Scientist: How does a nanobody grip a surface where exposed hydrophobic side chains lie among charged ones? The site spans helices, strands and loops on a predicted Fe-Mo cluster-binding protein of the NifX family, from Eubacteriales.

The target sequence is: MDDGFKIAVASSDGVVINKHFGKSRVFRIYSVDEDERVHFEEVRHVTPVCEGGEHDEDRLDQNLQELSDCRYLLVARIGSEAYLRAEHYGIESYELPGLIDESIDRLIKFIKIQNLFTKKG

The starting nanobody is: QVQLVESGGGLVQAGGSLRLSCAASGSIFEIIILGWYRQAPGKQRELVAVIDNNEEEAYADSVEGRSTISSDNAKNTVYLQLSSLKPEDTAVYYCNAFMSSVQGRYRIRDYWGQGTQVTVSS

Predicted starting complex, target first:
Amino acid sequence: MDDGFKIAVASSDGVVINKHFGKSRVFRIYSVDEDERVHFEEVRHVTPVCEGGEHDEDRLDQNLQELSDCRYLLVARIGSEAYLRAEHYGIESYELPGLIDESIDRLIKFIKIQNLFTKKG
Amino acid sequence: QVQLVESGGGLVQAGGSLRLSCAASGSIFEIIILGWYRQAPGKQRELVAVIDNNEEEAYADSVEGRSTISSDNAKNTVYLQLSSLKPEDTAVYYCNAFMSSVQGRYRIRDYWGQGTQVTVSS
């Protein structure tokens, strides 16, 4: 890997990825270094996009901008509109509910495999 | 759920060839990546070969030139042809699949088979 990267995780308890993107009040930030070591960095607090059952496009953009230093976003659920908007900010979103450690490892494996194909180009 | 079943392993003489198969069944969505991994006794599981849904292939250095991965999408099956086998190719070979739902590529899961033993005698 050329550089390290950051992963934003929608978790209410720091153990499992359990939150819908639009209902999350916090995102936990992890970094992955060049040796694929994972480190917890910080918690970021946001106002939920989908408060009261409606989403606000300005709030969606504000929350994604708060995460724009992250390459990946792991959530329990994300709608297609939010997914596509996150791609505009350079954020690849994945629904990988379950233990944070296991879901991050699965993401890293998936990324490494995809990189093999671009390397062969 | 999804089940991956490997077959085609066995005992083979050095210099010989084997063809491994992995068939996916169950509640199959879109298969994104199919691959073969292997684990020799006392070693970590390592990548052997992968193929994506555009039929692009990638190989580990240790088997490049001696292996061919291919897929039959109509049967949800991936094949690994191994040739010029060496004793150090002795391992349990595992099939792995990454799948996504038809509604979104961001909904991915991976699955593993039970493995098939390949033993290469000198």

Colleague: All structures and outcomes here are computed, and none has been tested experimentally. Numbering runs sequentially along each chain, without an antibody scheme. Each round mutates the parent, the best design so far.

Scientist: What does I108E in CDR3 do?

Colleague: It is predicted to be harmful, so the parent stays. Binder Ile108 rests against the target's Tyr94, Leu96 and Phe110, while the glutamate cannot be placed reliably. A carboxylate probably loses too much hydration among those hydrophobic neighbors.

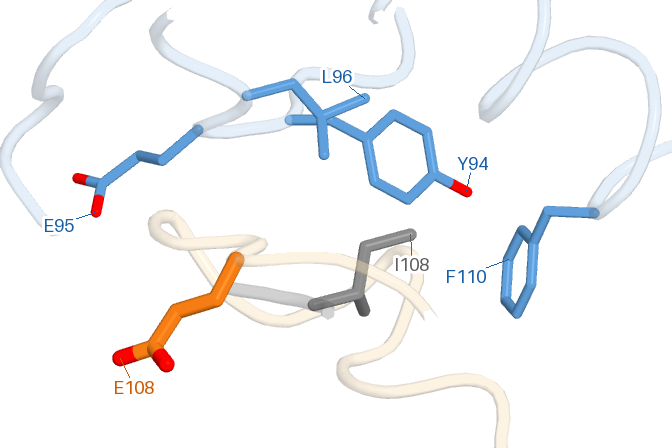
I108E laid onto the parent's pose near target Tyr94, Leu96 and Phe110, with the old side chain gray, the new one orange and target residues blue. The close-ups each come from a single predicted structure, whose polar contacts are dashed; the description keeps to bonds found in a majority of the models.

Scientist: And G104R+Y106A, in the same loop?

Colleague: The pair is computed to be favorable and becomes the parent. Binder Gly104 has no lasting contact, whereas arginine forms a salt bridge with target Glu95 and lies against target Arg77 despite their like charges. Binder Ala106 keeps the tyrosine's backbone hydrogen bond to Glu95 and its contact with target Tyr83, trading target Ile78 for Tyr94. The salt bridge may help, but neither mutation is tested alone.

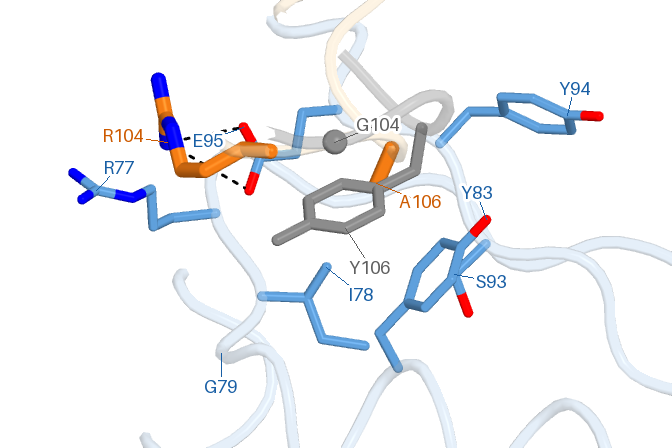
G104R+Y106A beside target Arg77, Ile78, Tyr83, Tyr94 and Glu95.

Scientist: What about D110E, also in CDR3?

Colleague: This is predicted to stabilize the complex and is carried forward. The binder's aspartate already forms salt bridges with target Arg106 and Lys109. Glutamate keeps them and also nestles against both side chains, so its extra methylene probably provides a more comfortable reach.

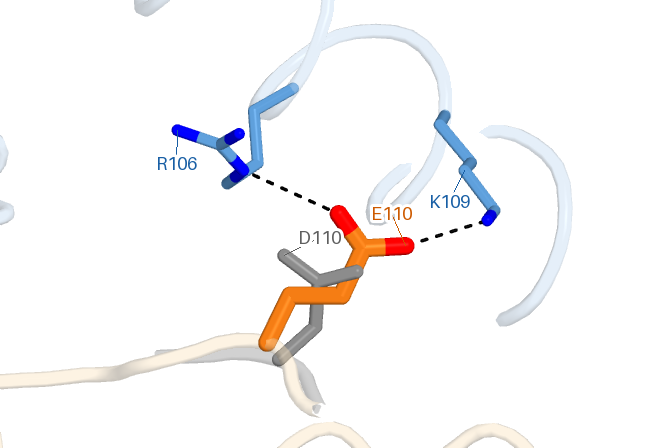
D110E with target Arg106 and Lys109.

Scientist: How does E57D in CDR2 fare?

Colleague: It is predicted to be neutral, leaving the parent unchanged. Binder Glu57 only grazes target Phe117 and Lys120. Aspartate gains a salt bridge and a backbone hydrogen bond with Lys120, but these may be worth little so near the target's chain end, where water can compete.

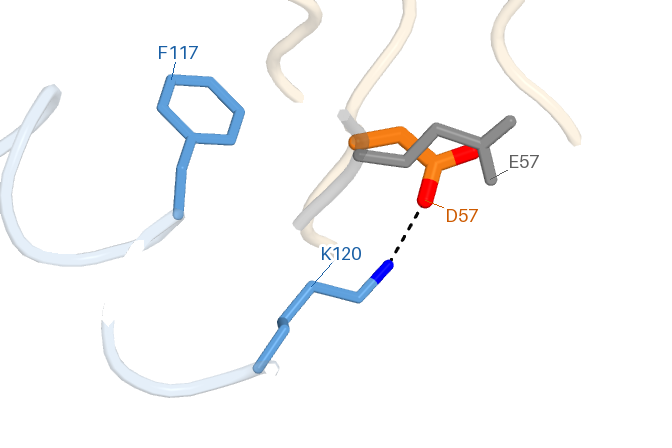
E57D near target Phe117 and Lys120.

Scientist: And its neighbor, with E56V?

Colleague: The change is predicted to be harmless but no help, and is not kept. Both side chains lean on target Phe117. Binder Ala106 picks up target Ser93, while binder Ile32 and Ile33 lose target Phe110 and binder Val50 loses target Ile113. Position 56 seems to accept either chemistry.

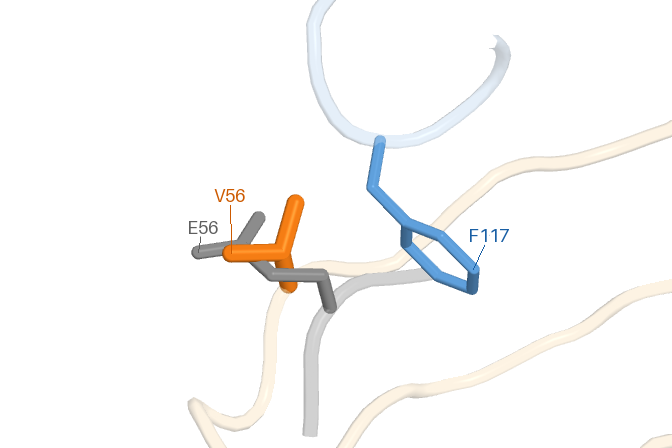
E56V beside target Phe117.

Scientist: What happens with I108L?

Colleague: Leucine is computed to be favorable, giving a new parent. It retains target Tyr94 and Phe110 but loses Leu96, and binder Arg107 eases away from target Glu95. Those losses don't explain the gain. Perhaps a hydrophobic side chain that branches farther from the backbone fits with less strain.

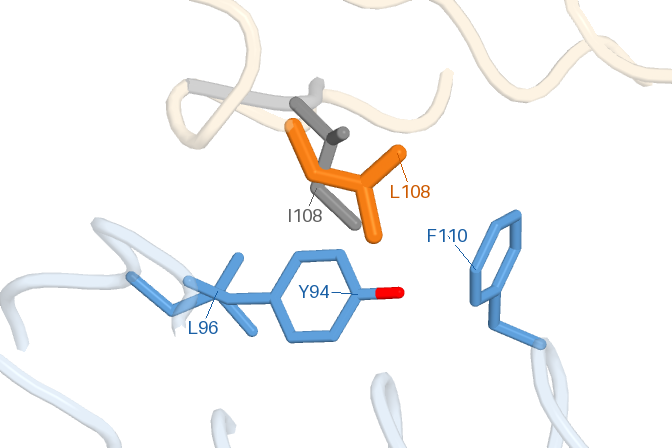
I108L among target Tyr94, Leu96 and Phe110.

Scientist: How about I32T+I51L+E110D, spanning the three CDRs?

Colleague: Together they are predicted to destabilize the complex greatly, and are discarded. Binder Thr32 loses the isoleucine's contact with target Phe110, and Leu51 loses a faint touch on target Phe117. Binder Asp110 keeps the salt bridges to target Arg106 and Lys109 without the close packing. New contacts elsewhere don't compensate. Undoing D110E probably contributes, though the blame cannot be divided.

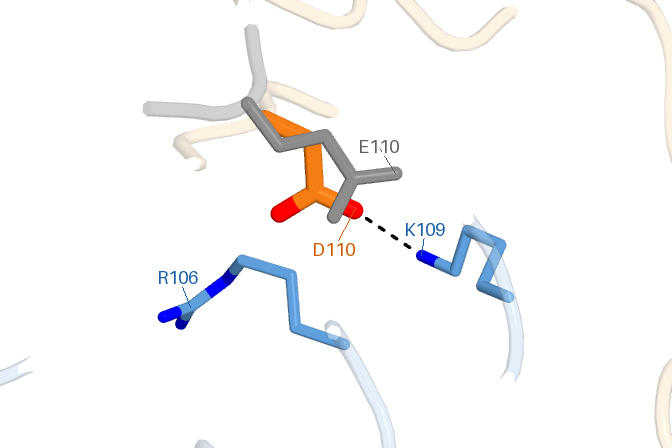
The E110D mutation with target Arg106 and Lys109.

Scientist: What comes of I33L+A106G?

Colleague: This pair is computed to be strongly unfavorable, so the parent stands. In CDR1, Leu33 still meets target Phe110, Ile113 and Phe117, but loses Gln114. Binder Gly106 keeps the backbone bond to target Glu95 while giving up Tyr83 and Tyr94, and binder Arg109 loses its hydrogen bond to the Glu95 backbone. Glycine may loosen CDR3, although the two mutations aren't separated.

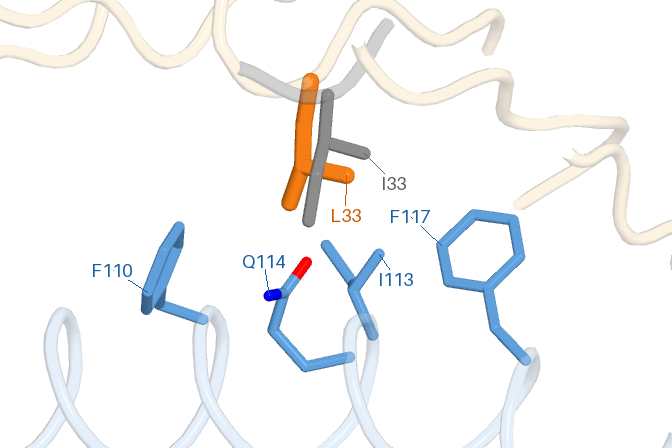
The I33L mutation with target Phe110, Ile113, Gln114 and Phe117.

Scientist: And D52N+E57T+E110D?

Colleague: The set is predicted to be harmful and is dropped. In CDR2, Asn52 rests on target Phe117 as aspartate does, and Thr57 skims it as glutamate does. Binder Asp110 holds its salt bridges but no longer packs against target Lys109. The shorter acid is a plausible culprit, given the D110E result.

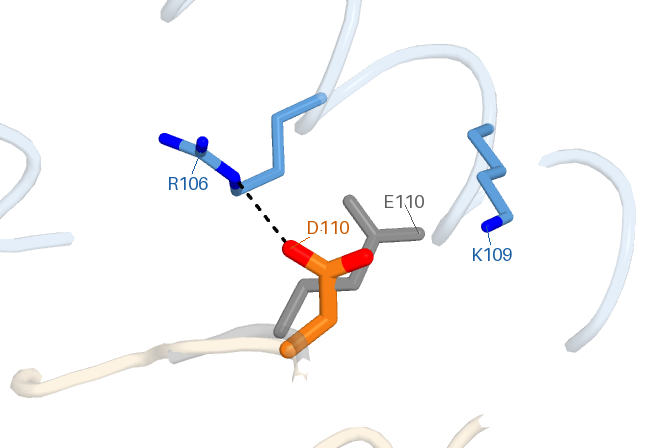
The E110D mutation beside target Arg106 and Lys109.

Scientist: What does A106P+R107K do to the design?

Colleague: It is predicted to be very harmful, and neither mutation is kept. Binder Pro106 preserves alanine's contacts, and Lys107 sits closer to target Glu95 than arginine does. However, binder Arg104 loses both its salt bridge to Glu95 and its contact with target Arg77. The loop may be rearranging at that arginine's expense.

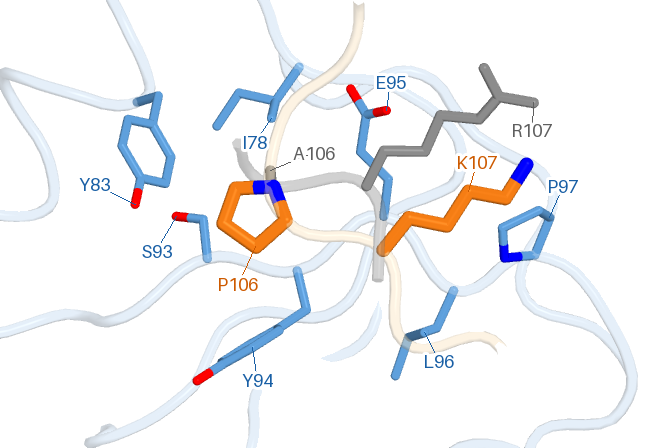
A106P+R107K near target Tyr83, Tyr94 and Glu95.

Scientist: How does D52S+A106T compare?

Colleague: It is computed to be unfavorable, so the parent remains. Binder Ser52 still touches target Phe117. Binder Thr106 keeps target Tyr83 and the backbone bond, but packs against target Glu95 instead of Tyr94. A branched residue may sit awkwardly against this strand, though these small shifts don't establish a cause.

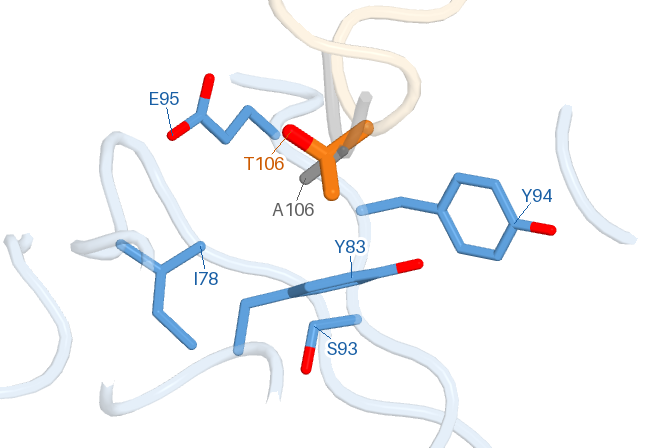
The A106T mutation near target Tyr83, Tyr94 and Glu95.

Scientist: What about F98I, at the base of CDR3?

Colleague: A large destabilization of the complex is predicted, and phenylalanine stays. Its ring spans target Arg106, Lys109, Phe110 and Ile113, whereas isoleucine reaches only Phe110. Farther along the loop, contacts with target Arg77, Tyr94 and the Glu95 backbone also disappear. The broad ring probably both covers the helix and supports CDR3.

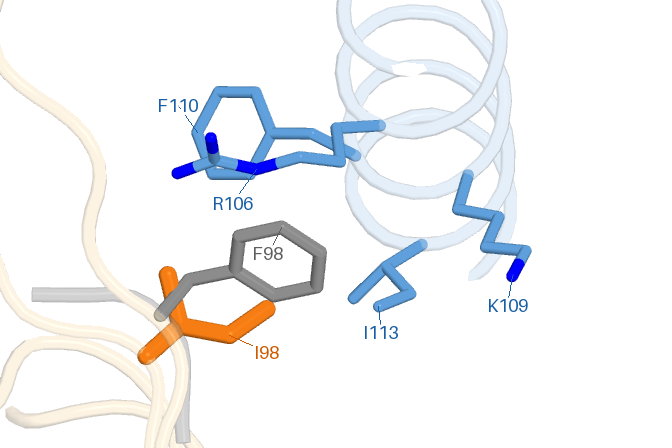
F98I facing target Arg106, Lys109, Phe110 and Ile113.

Scientist: And I32L+I33L+D52N?

Colleague: This combination is predicted to be helpful and becomes the parent. Binder Leu32 keeps target Phe110, Leu33 keeps target Phe110, Ile113, Gln114 and Phe117, and Asn52 keeps Phe117. Binder Leu108 also regains target Leu96. With so little change, the contacts hardly explain the gain or single out a mutation. I33L and D52N both appear in earlier losing rounds, so a losing combination need not condemn each member.

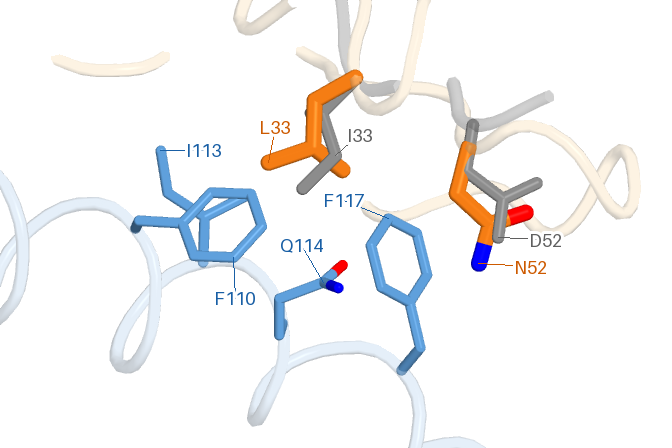
The I33L and D52N mutations with target Phe110, Ile113, Gln114 and Phe117.

Scientist: What is the effect of S101L in CDR3?

Colleague: It is computed to be unfavorable and is set aside. Neither serine nor leucine makes a persistent target contact, so the interface offers no explanation. Leucine might expose hydrophobic surface or alter the loop's preferred shape.

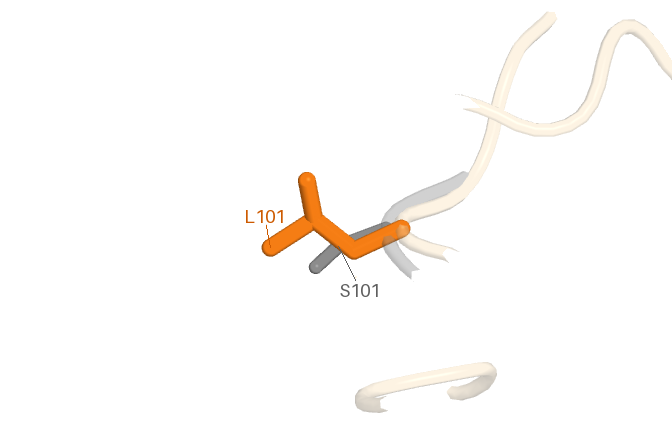
S101L, with no target residue close enough to be drawn.

Scientist: How does A58V+R105P turn out?

Colleague: The pair is predicted to destabilize the complex severely and is rejected. In CDR2, Val58 adds target Phe117 to alanine's contact with Leu116. Binder Pro105 adds target Ile78 and Glu95 to arginine's contact with Tyr83. Yet binder Arg104 again loses its salt bridge to Glu95. Proline may reshape the loop, though valine could share the blame.

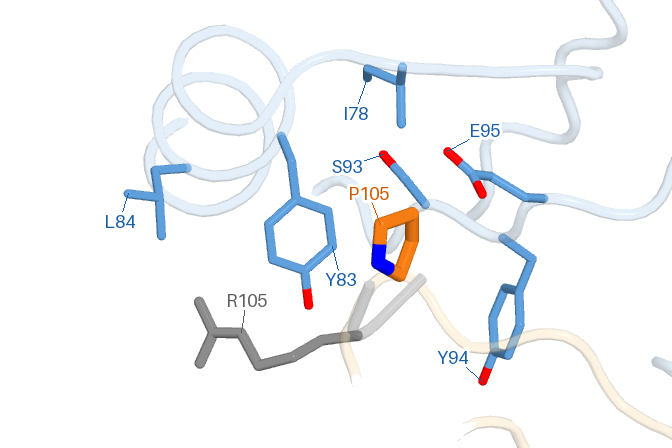
The R105P mutation near target Ile78, Tyr83 and Glu95.

Scientist: Which design is best overall?

Colleague: It carries I32L+I33L+D52N+G104R+Y106A+I108L+D110E. It is computed to be far more favorable than the start, with a confidently modelled interface.

Its sequence is: QVQLVESGGGLVQAGGSLRLSCAASGSIFEILLLGWYRQAPGKQRELVAVINNNEEEAYADSVEGRSTISSDNAKNTVYLQLSSLKPEDTAVYYCNAFMSSVQRRARLREYWGQGTQVTVSS

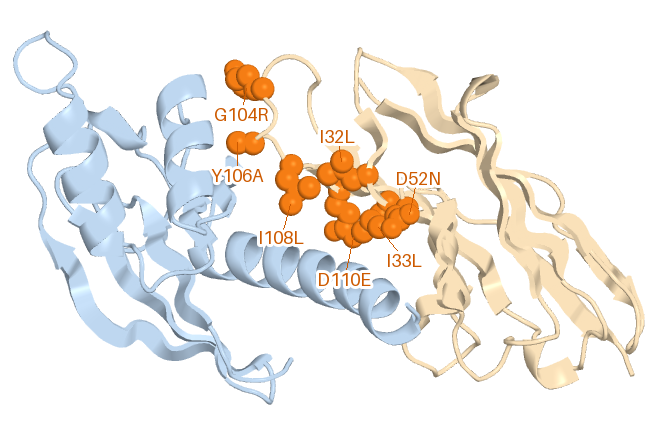
The whole final complex, with the target pale blue, the binder pale orange and side chains that differ from the start as orange spheres.

Scientist: So what does this target want from a binder?

Colleague: The predictions favor hydrophobic cover for the target's Phe110, Ile113 and Phe117. Binder Leu32, Leu33 and Val50 supply it, along with an aromatic ring at 98, while Leu108 meets target Tyr94, Leu96 and Phe110. They also favor a long acid at binder 110 for target Arg106 and Lys109.

At target Glu95, the favored arrangement combines a salt bridge from binder Arg104, a backbone hydrogen bond from Ala106 and a bond from Arg109 to the target's backbone. Binder positions 56 and 57 look more tolerant.

The predictions argue against an acid at binder 108, a shorter acid at 110, isoleucine at 98 and leucine at 101. Proline at 105 or 106, and glycine or threonine at 106, also look risky, though each appears only alongside another mutation. Added contacts alone don't guarantee better predicted binding, especially when the Arg104 salt bridge is lost.